# Fitting a minibinder to the surface of SecB

This site on SecB, a protein-export chaperone from Staphylococcaceae, poses a mixed chemical problem. It presents backbone groups that can form hydrogen bonds, nonpolar side chains and scattered charges, and a binder must compensate for the water it displaces from each. The binder here is a 70-residue miniprotein.

Target sequence: MSGELKFLNYEIEELYYRNDVNQNLKNNKMTPSLECSILQNENDKLKFKIRLKIDLGDEEFKKYDFHAIACIIGDFEIREESEYNLIPNAIAMLFPYIRSLISDLTSKGNKKPIILPPININELLRNAEIDKTEN

Starting binder: MEIKEEDVEELLEKMSEISGEKFKDPELYEIKINGEKYYLAFGYDEDDNLRAFLFDEDGEFVAQSVVVSQ

Predicted starting complex, target first:
């Protein structure tokens, strides 16, 4: 009963990596910046594009000693007009690709490669349990 | 832009409540869509259907979608 969403392909709009070789920061608690734009096809309302961008690190090298950007554009097609129900799924379909790109970009530096993690609820719960144990 | 521990647990509970499904190791991300902050949650249900959920900055449900695998 769900609508049909077809993932056609994706293209890379930007890959960027810069490393400050003069610093050696710890890079603690990385929080990526994820941005998304929906691009409608003017000639076909059943086709749309999702522009997904991840920005990781620090452009000024204050908190982190690197800066990485990956930006991709995914092409999608739906069988029937149903834009409200399919945008979240289209974004979710792109995540494995941009995650792989970020990991590849960061693996080129002198730093440990970074795999874009989801918010890890198990780590949050473990931290809370440690506090309880001391009581 | 830090997520509080209770917000994470609440959003994961909402995924199951809204869908009636169980998810093993769902993923949750902060994401800006057209300049506005949202939470994107997604995962596969027991039937291997990809389900995705969008919540606003206050954690209120905005949208859900599912793609049935063949």
């Amino acid at each position: 009963m769900s609508g049909e969403l077809k993932f056609l392909n994706y293209e890379i709009e930007e890959l960027y990596y810069r490393n400050d070789v003069n610093q050696n920061l710890k890079n603690n608690k990385m929080t990526p910046s994820l941005e998304c734009s929906i691009l409608q096809n003017e000639n076909d309302k059943l086709k749309f594009k999702i522009r997904l961008k991840i920005d990781l690190g620090d452009e000024e090298f204050k908190k982190y000693d690197f800066h990485a950007i990956a930006c991709i554009i995914g092409d999608f097609e739906i069988r029937e007009e149903s834009e409200y129900n399919l945008i979240p799924n289209a974004i979710a379909m792109l995540f494995p690709y941009i995650r792989s790109l970020i990991s590849d970009l960061t693996s080129k530096g002198n730093k440990k490669p970074i795999i874009l993690p989801p918010i890890n609820i198990n780590e949050l719960l473990r931290n809370a349990e440690i506090d309880k144990t001391e009581n | 832009m830090e997520i509080k521990e209770e917000d994470v647990e609440e959003l994961l509970e909402k995924m199951s409540e809204i869908s009636g499904e169980k998810f093993k190791d769902p993923e949750l991300y902060e994401i800006k869509i057209n300049g506005e902050k949202y939470y994107l949650a997604f995962g596969y249900d027991e039937d291997d259907n990809l389900r995705a959920f969008l919540f606003d900055e206050d954690g209120e449900f905005v949208a859900q979608s599912v793609v049935v695998s063949q």

All the complexes are computer models, and every outcome is predicted from them rather than measured. Each design changes binder residues in the current lead, which at first is the starting binder.

## The first strand and the helix-facing sheet

Problem: Binder Leu50 and Ser65 hydrogen-bond to target Asn89, Ser65 also touches target Leu86, and Val66 grazes Asn89. How does L50R/S65K/V66Q fare?

Solution: It scores below the current lead, and no reliable pose emerges. Long, positive side chains may fit poorly around target Asn89.

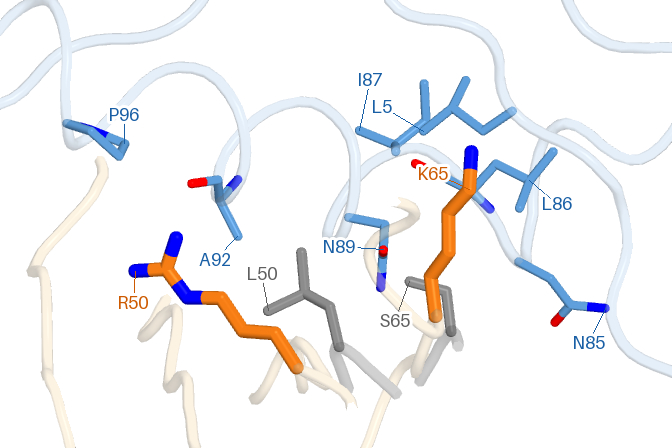
S65K and L50R on the earlier pose near target Leu86, Asn89 and Ala92, with old side chains gray, new ones orange and target residues blue. Dashes in these pictures mark polar contacts in a single prediction; some don't hold up in repeat predictions, and the text doesn't count them.

Problem: Binder Leu28 pairs backbones with target Ile119 and rests against it, Lys32 pairs with target Leu34 and Cys36, and Ala52 meets target Pro88 and Asn89. What does L28H/K32D/A52G do?

Solution: The design is predicted to bind more weakly, and its placement is uncertain. Aspartate and glycine are poor strand formers, so they may loosen the sheet.

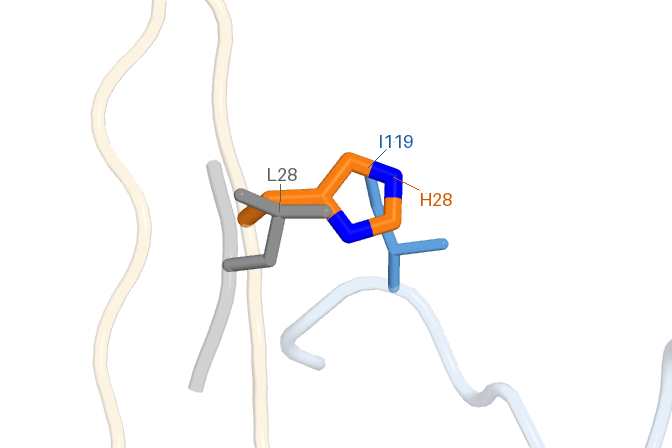
L28H beside target Ile119, overlaid on the earlier pose.

Problem: Binder Glu5 touches target Leu124, and Phe42 covers target Ala92 and Phe95. Binder Tyr29 lies among target Leu34, Phe95 and Leu116 to Pro118, and hydrogen-bonds to Arg99. What follows from E5Q/Y29R/F42N?

Solution: The calculation strongly disfavors it and finds no dependable pose. Trading aromatic rings for polar groups probably leaves the patch around target Phe95 poorly covered.

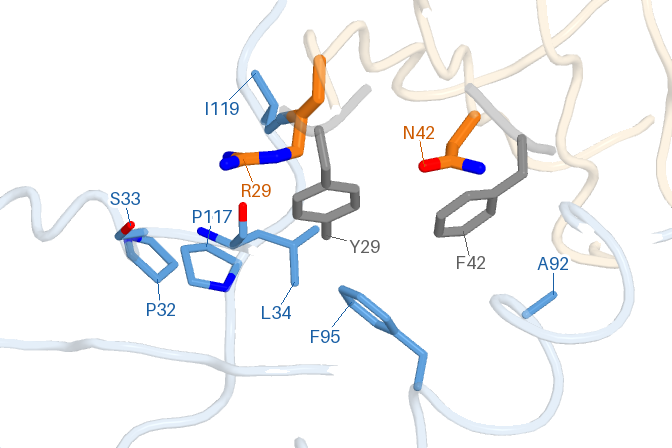
Y29R and F42N with target Leu34, Ala92 and Phe95.

Problem: Binder Glu27 forms a salt bridge with target Arg99 and touches Pro118, while binder Val68 meets target Ser2. Where does E27I/V68E land?

Solution: Below the current lead, which is still the starting binder. The new contacts are uncertain, but isoleucine cannot keep the salt bridge, a plausible cost.

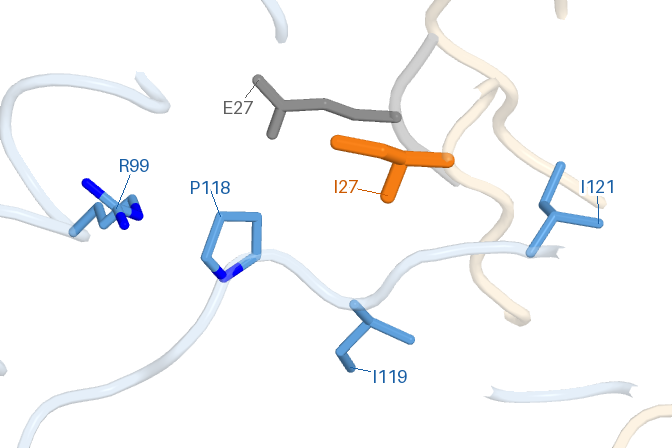
E27I near target Arg99 and Pro118.

Problem: Binder Ile31 nestles against target Leu34, Cys36 and Ile91, and Leu54 brushes target Pro88. What about I31V/L54R?

Solution: It scores about the same and is not kept. In a different pose, Val31 retains target Leu34 and Arg54 hydrogen-bonds to the backbone of target Leu124. The tie therefore says little about either change in the original arrangement.

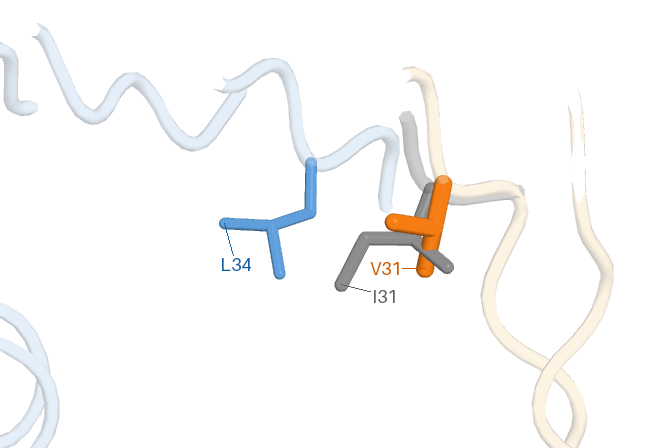
I31V beside target Leu34, with the old binder overlaid on the new pose.

## The sheet and the chain ends

Problem: Binder Leu50 contacts target Asn89, and Val67 lies against target Leu5, Asn89 and Met93. How does L50E/V67Y compare?

Solution: It is predicted to bind far more tightly and becomes the current lead. Glu50 only grazes target Ala92 and Tyr67 has no lasting partner, so their contacts do not explain the gain. It may come from a shift in pose that brings binder Ile33, Tyr39 and Leu54 against target Cys36, Leu124 and Pro88, respectively.

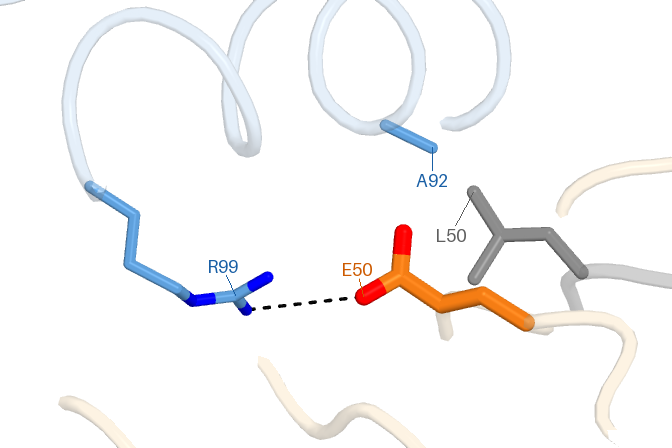
L50E near target Ala92 and Arg99, with the old binder overlaid on the new pose.

Problem: Binder Lys4 has no regular target partner, and Gln64 skims target Asn85, Pro88 and Asn89. What does K4Y/Q64G do?

Solution: It scores below the current lead. Tyr4 brushes target Asn120, Gly64 makes no stable contact, and binder Ser65 loses its packing against target Pro88 and Asn89. Glycine may make this stretch too flexible.

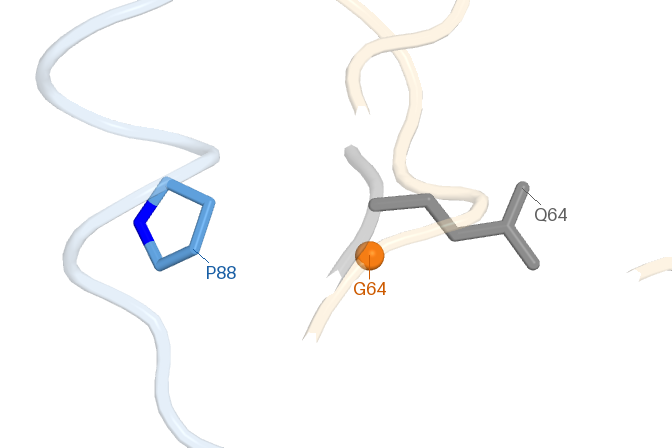
Q64G near target Pro88.

Problem: Binder Leu40 rests on target Ile91 and Phe95, and Ala52 lightly touches target Pro88 and Ala92. How does L40R/A52V fare?

Solution: Predicted binding is much weaker, with no trustworthy pose. Arginine probably buries a charge against nonpolar surface, and valine may crowd the target helix.

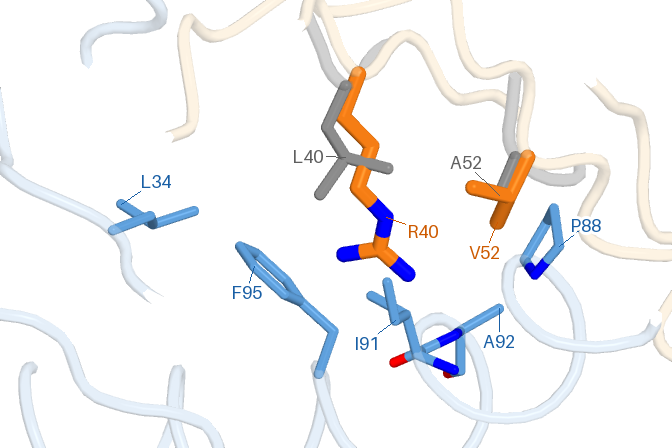
L40R and A52V on the earlier pose, facing target Pro88, Ile91 and Phe95.

Problem: Binder Glu27 still pairs with target Arg99, and Ile31 touches target Leu34 and Cys36. What follows from E27R/I31L?

Solution: The design scores far below the current lead. The pose shifts, Arg27 finds no steady partner, and Leu31 keeps only target Leu34. Repulsion from target Arg99 is a likely contributor, though leucine's different shape may also matter.

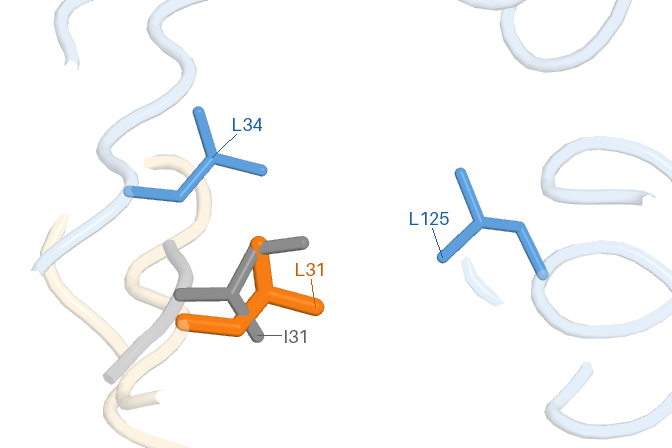
I31L with target Leu34 and Leu125, the old binder superimposed on the new pose.

Problem: Binder Glu2 grazes target Lys29, Lys4 has no stable contact, and Val68 touches target Glu4. Where does E2S/K4Y/V68L land?

Solution: Above the current lead, so all three changes carry forward. Ser2 has no regular partner, Tyr4 brushes target Asn120, and Leu68 settles against target Leu5. That nonpolar pairing is the most visible explanation, although it is not tested alone.

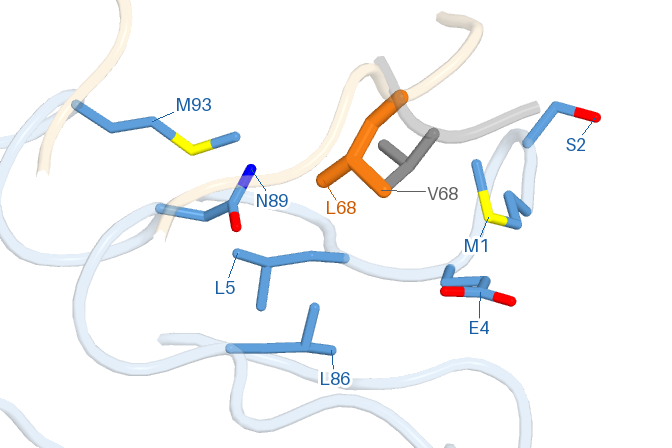
V68L near target Glu4, Leu5 and Met93.

## The central face and the binder helix

Problem: Binder Phe42 covers target Ala92 and Phe95, while binder Ala41 and Gly59 make no lasting contact. What about A41I/F42L/G59K?

Solution: Predicted binding is essentially unchanged, and the current lead stays. In a shifted pose, Leu42 still meets target Phe95, while Ile41 and Lys59 remain unengaged. An aromatic ring seems dispensable at position 42.

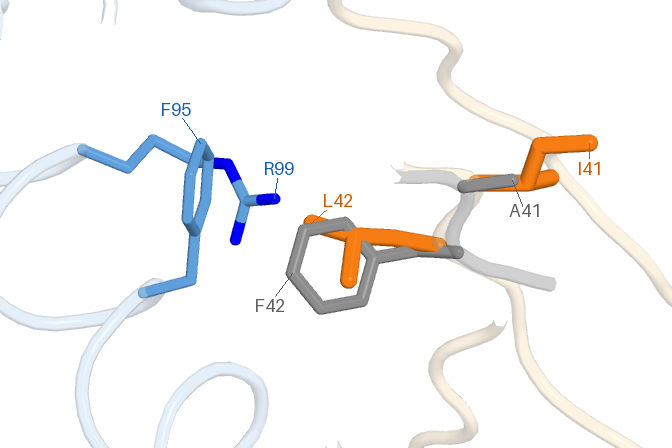
F42L and A41I near target Phe95 and Arg99, with the old binder on the new pose.

Problem: Binder Phe42 sits on target Ala92 and Phe95, Ala63 touches target Asn85 and Pro88, and Tyr67 lacks a steady partner. How does F42D/A63K/Y67I compare?

Solution: It is strongly disfavored by the calculation. The binder docks differently, with Asp42 unengaged, Lys63 at target Asn127 and Ala128, and Ile67 at target Asn120. The cost of burying aspartate against target Phe95 may drive the move.

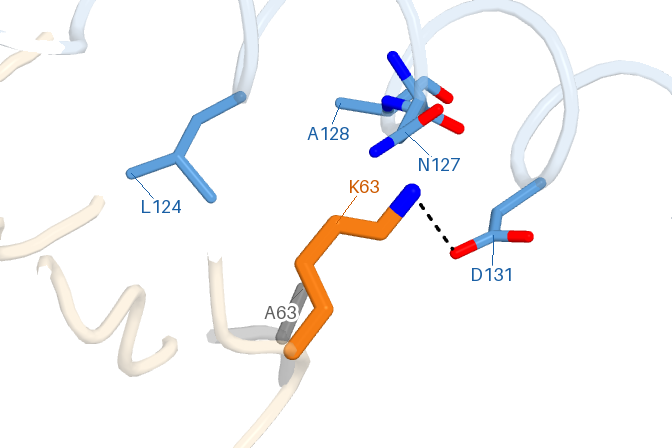
A63K near target Asn127 and Ala128, with the old binder on the new pose.

Problem: Binder Asp7 touches target Asn122, Ile31 meets target Leu34 and Cys36, and Tyr39 leans on target Leu124. What does D7Q/I31A/Y39V do?

Solution: It is predicted to bind far more weakly. As the pose shifts, Gln7 reaches target Leu125, Ala31 keeps only target Leu34, and Val39 loses contact. The shorter side chains at 31 and 39 probably leave gaps.

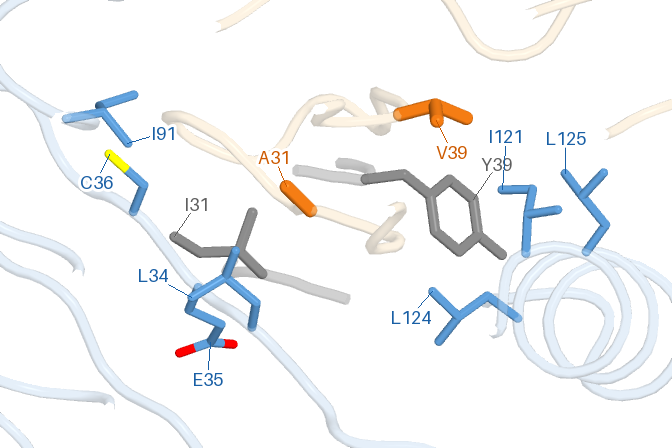
I31A and Y39V with target Leu34, Cys36 and Leu124.

Problem: Binder Glu10 brushes target Leu125, Leu11 rests on target Ile121, and Ser69 skims target Met1 and Ser2. How does E10Q/L11M/S69K fare?

Solution: It roughly ties the current lead and is set aside. Gln10 and Met11 hold no steady contact, and Lys69 grazes target Glu4. These peripheral contacts appear to contribute little.

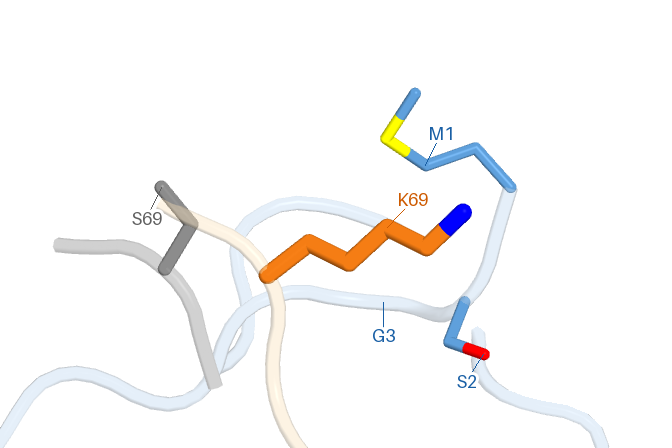
S69K near target Met1, Ser2 and Gly3.

## Across the first three strands

Problem: Binder Glu30 lightly touches target Leu34 and Ile119, Phe42 covers target Ala92 and Phe95, and Glu50 grazes target Ala92. What follows from E30H/F42L/E50L?

Solution: The calculation favors it, and it becomes the current lead. His30 lies against target Ile119 and hydrogen-bonds to Glu123, Leu42 keeps target Phe95, and Leu50 covers target Ala92 and Pro96. Binder Tyr39 also gains target Glu123 and Asn127, and binder Phe55 gains target Leu124.

Broader coverage may explain the improvement, but the credit cannot be divided. Position 50 is back to its starting leucine, so the earlier gain need not have come from glutamate.

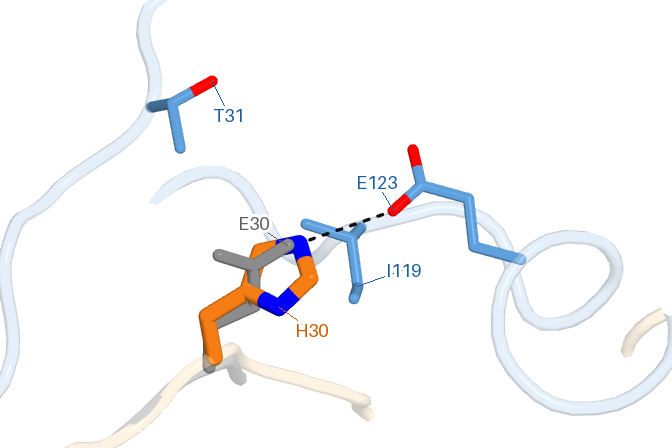
E30H with target Thr31, Ile119 and Glu123.

Problem: Binder Tyr29 is surrounded by target Pro32, Leu34, Phe95, Leu116 and Pro118. Binder Leu50 covers target Ala92 and Pro96, and Gly59 skims target Leu124 and Asn127. Where does Y29W/L50D/G59S land?

Solution: Far below the current lead. In a different pose, Trp29 keeps similar neighbors, Asp50 moves to target Pro118, and Ser59 is unengaged. Tryptophan's bulk may force the reorientation. Charge at 50 is a less convincing cause by itself, since an earlier lead carries glutamate there.

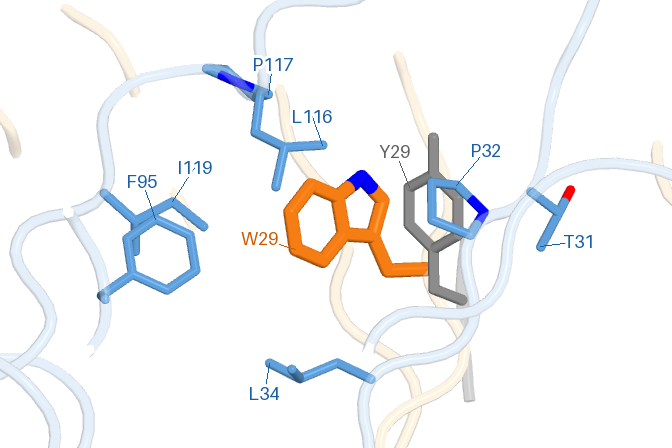
Y29W among target Pro32, Leu34 and Phe95, with the old binder on the new pose.

Problem: Binder Tyr39 contacts target Ile119, Glu123 and Leu124 and hydrogen-bonds to Asn127. Binder Leu42 meets target Phe95, and Leu68 meets target Glu4 and Leu5. What about Y39K/L42E/L68E?

Solution: Much weaker binding is predicted. The binder sits differently, with Lys39 and Glu68 out of steady contact and Glu42 just reaching target Pro117 to Ile119. Charged groups probably prefer water to the largely nonpolar surfaces these positions cover in the current lead.

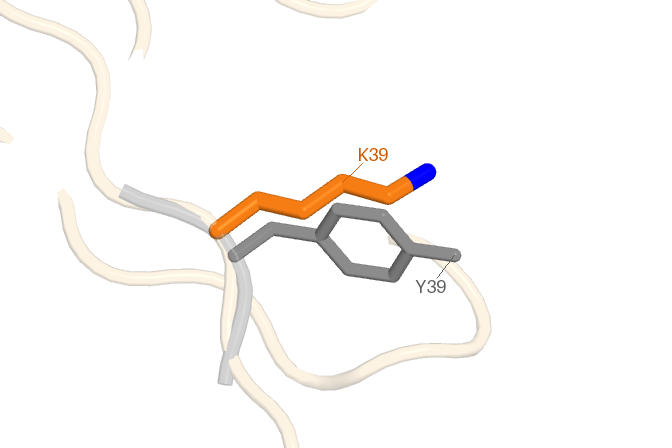
Y39K, with the old binder on the new pose and no target residue near enough to draw.

Problem: Binder Lys14 has no regular partner, Ile31 touches target Leu34, and Ser69 hydrogen-bonds to the backbone of target Met1. How does K14T/I31W/S69V compare?

Solution: The calculation disfavors it heavily. In a new pose, Trp31 spans target Leu34, Glu35, Phe95, Ile121 and Leu125, Val69 lands on target Pro118 and Ile119, and Thr14 stays unengaged. Despite its many neighbors, tryptophan is probably too large for the original fit.

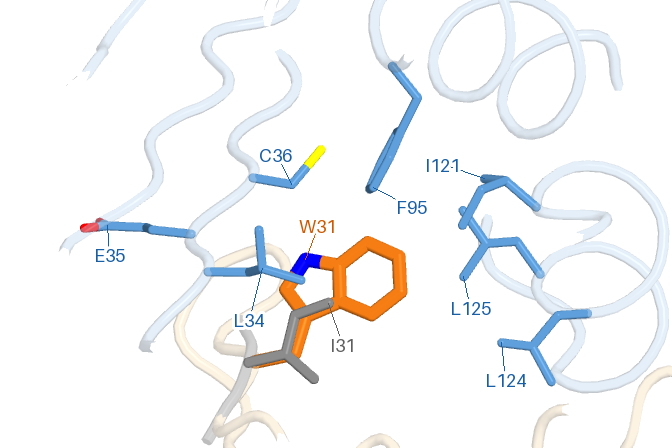
I31W among target Leu34, Phe95 and Ile121, with the old binder on the new pose.

Problem: Binder Leu42, Ala52 and Phe55 rest on target Phe95, Pro88 and Leu124, respectively. What does L42I/A52M/F55L do?

Solution: It scores below the current lead. Ile42 keeps target Phe95 and Met52 reaches target Ile91, Ala92 and Phe95, but Leu55 loses contact. Binder Leu40 also leaves target Ile91, and His30 loses its hydrogen bond to target Glu123. Methionine may gain its contacts at its neighbors' expense.

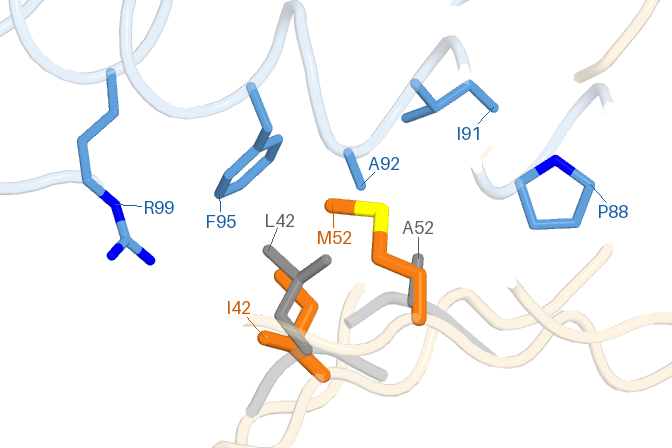
A52M and L42I facing target Ile91, Ala92 and Phe95.

## The whole interface

The best design is the lead produced by E30H/F42L/E50L. It differs from the start by E2S/K4Y/E30H/F42L/V67Y/V68L and is predicted to bind far more tightly, with a confidently modeled interface.

Final binder: MSIYEEDVEELLEKMSEISGEKFKDPELYHIKINGEKYYLALGYDEDDNLRAFLFDEDGEFVAQSVYLSQ

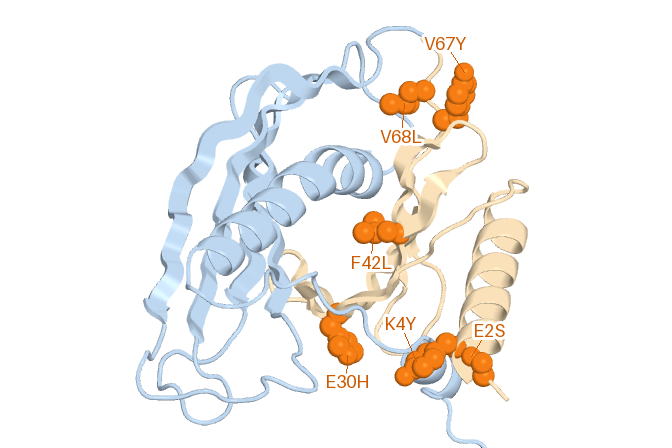
The final complex, with the target pale blue, the binder pale orange and side chains that differ from the start as orange spheres.

Because every design combines changes, preferences at single positions remain inferences. The predictions favor a binder whose first strand and adjoining loop pair with the target backbone, through Leu28 at target Ile119, Lys32 at target Leu34 and Cys36, and Asn34 at target Cys36.

Around target Leu34, Ile91 and Phe95, they favor closely fitted, largely nonpolar side chains: tyrosine at binder position 29, isoleucine at 31, leucine at 40, and leucine or phenylalanine at 42. Alanine suits position 52, facing target Pro88.

Toward the rim, they favor Glu27 opposite target Arg99 and Tyr39 against target Leu124. The best design adds His30 near target Glu123 and Leu68 against target Leu5, while position 50 accommodates either leucine or glutamate, depending on context.

The predictions argue against charged or strongly polar groups at 40 and 42, arginine at 29, tryptophan at 29 or 31, glycine in the contacting strands, and giving up the salt bridge at 27 or the ring at 39.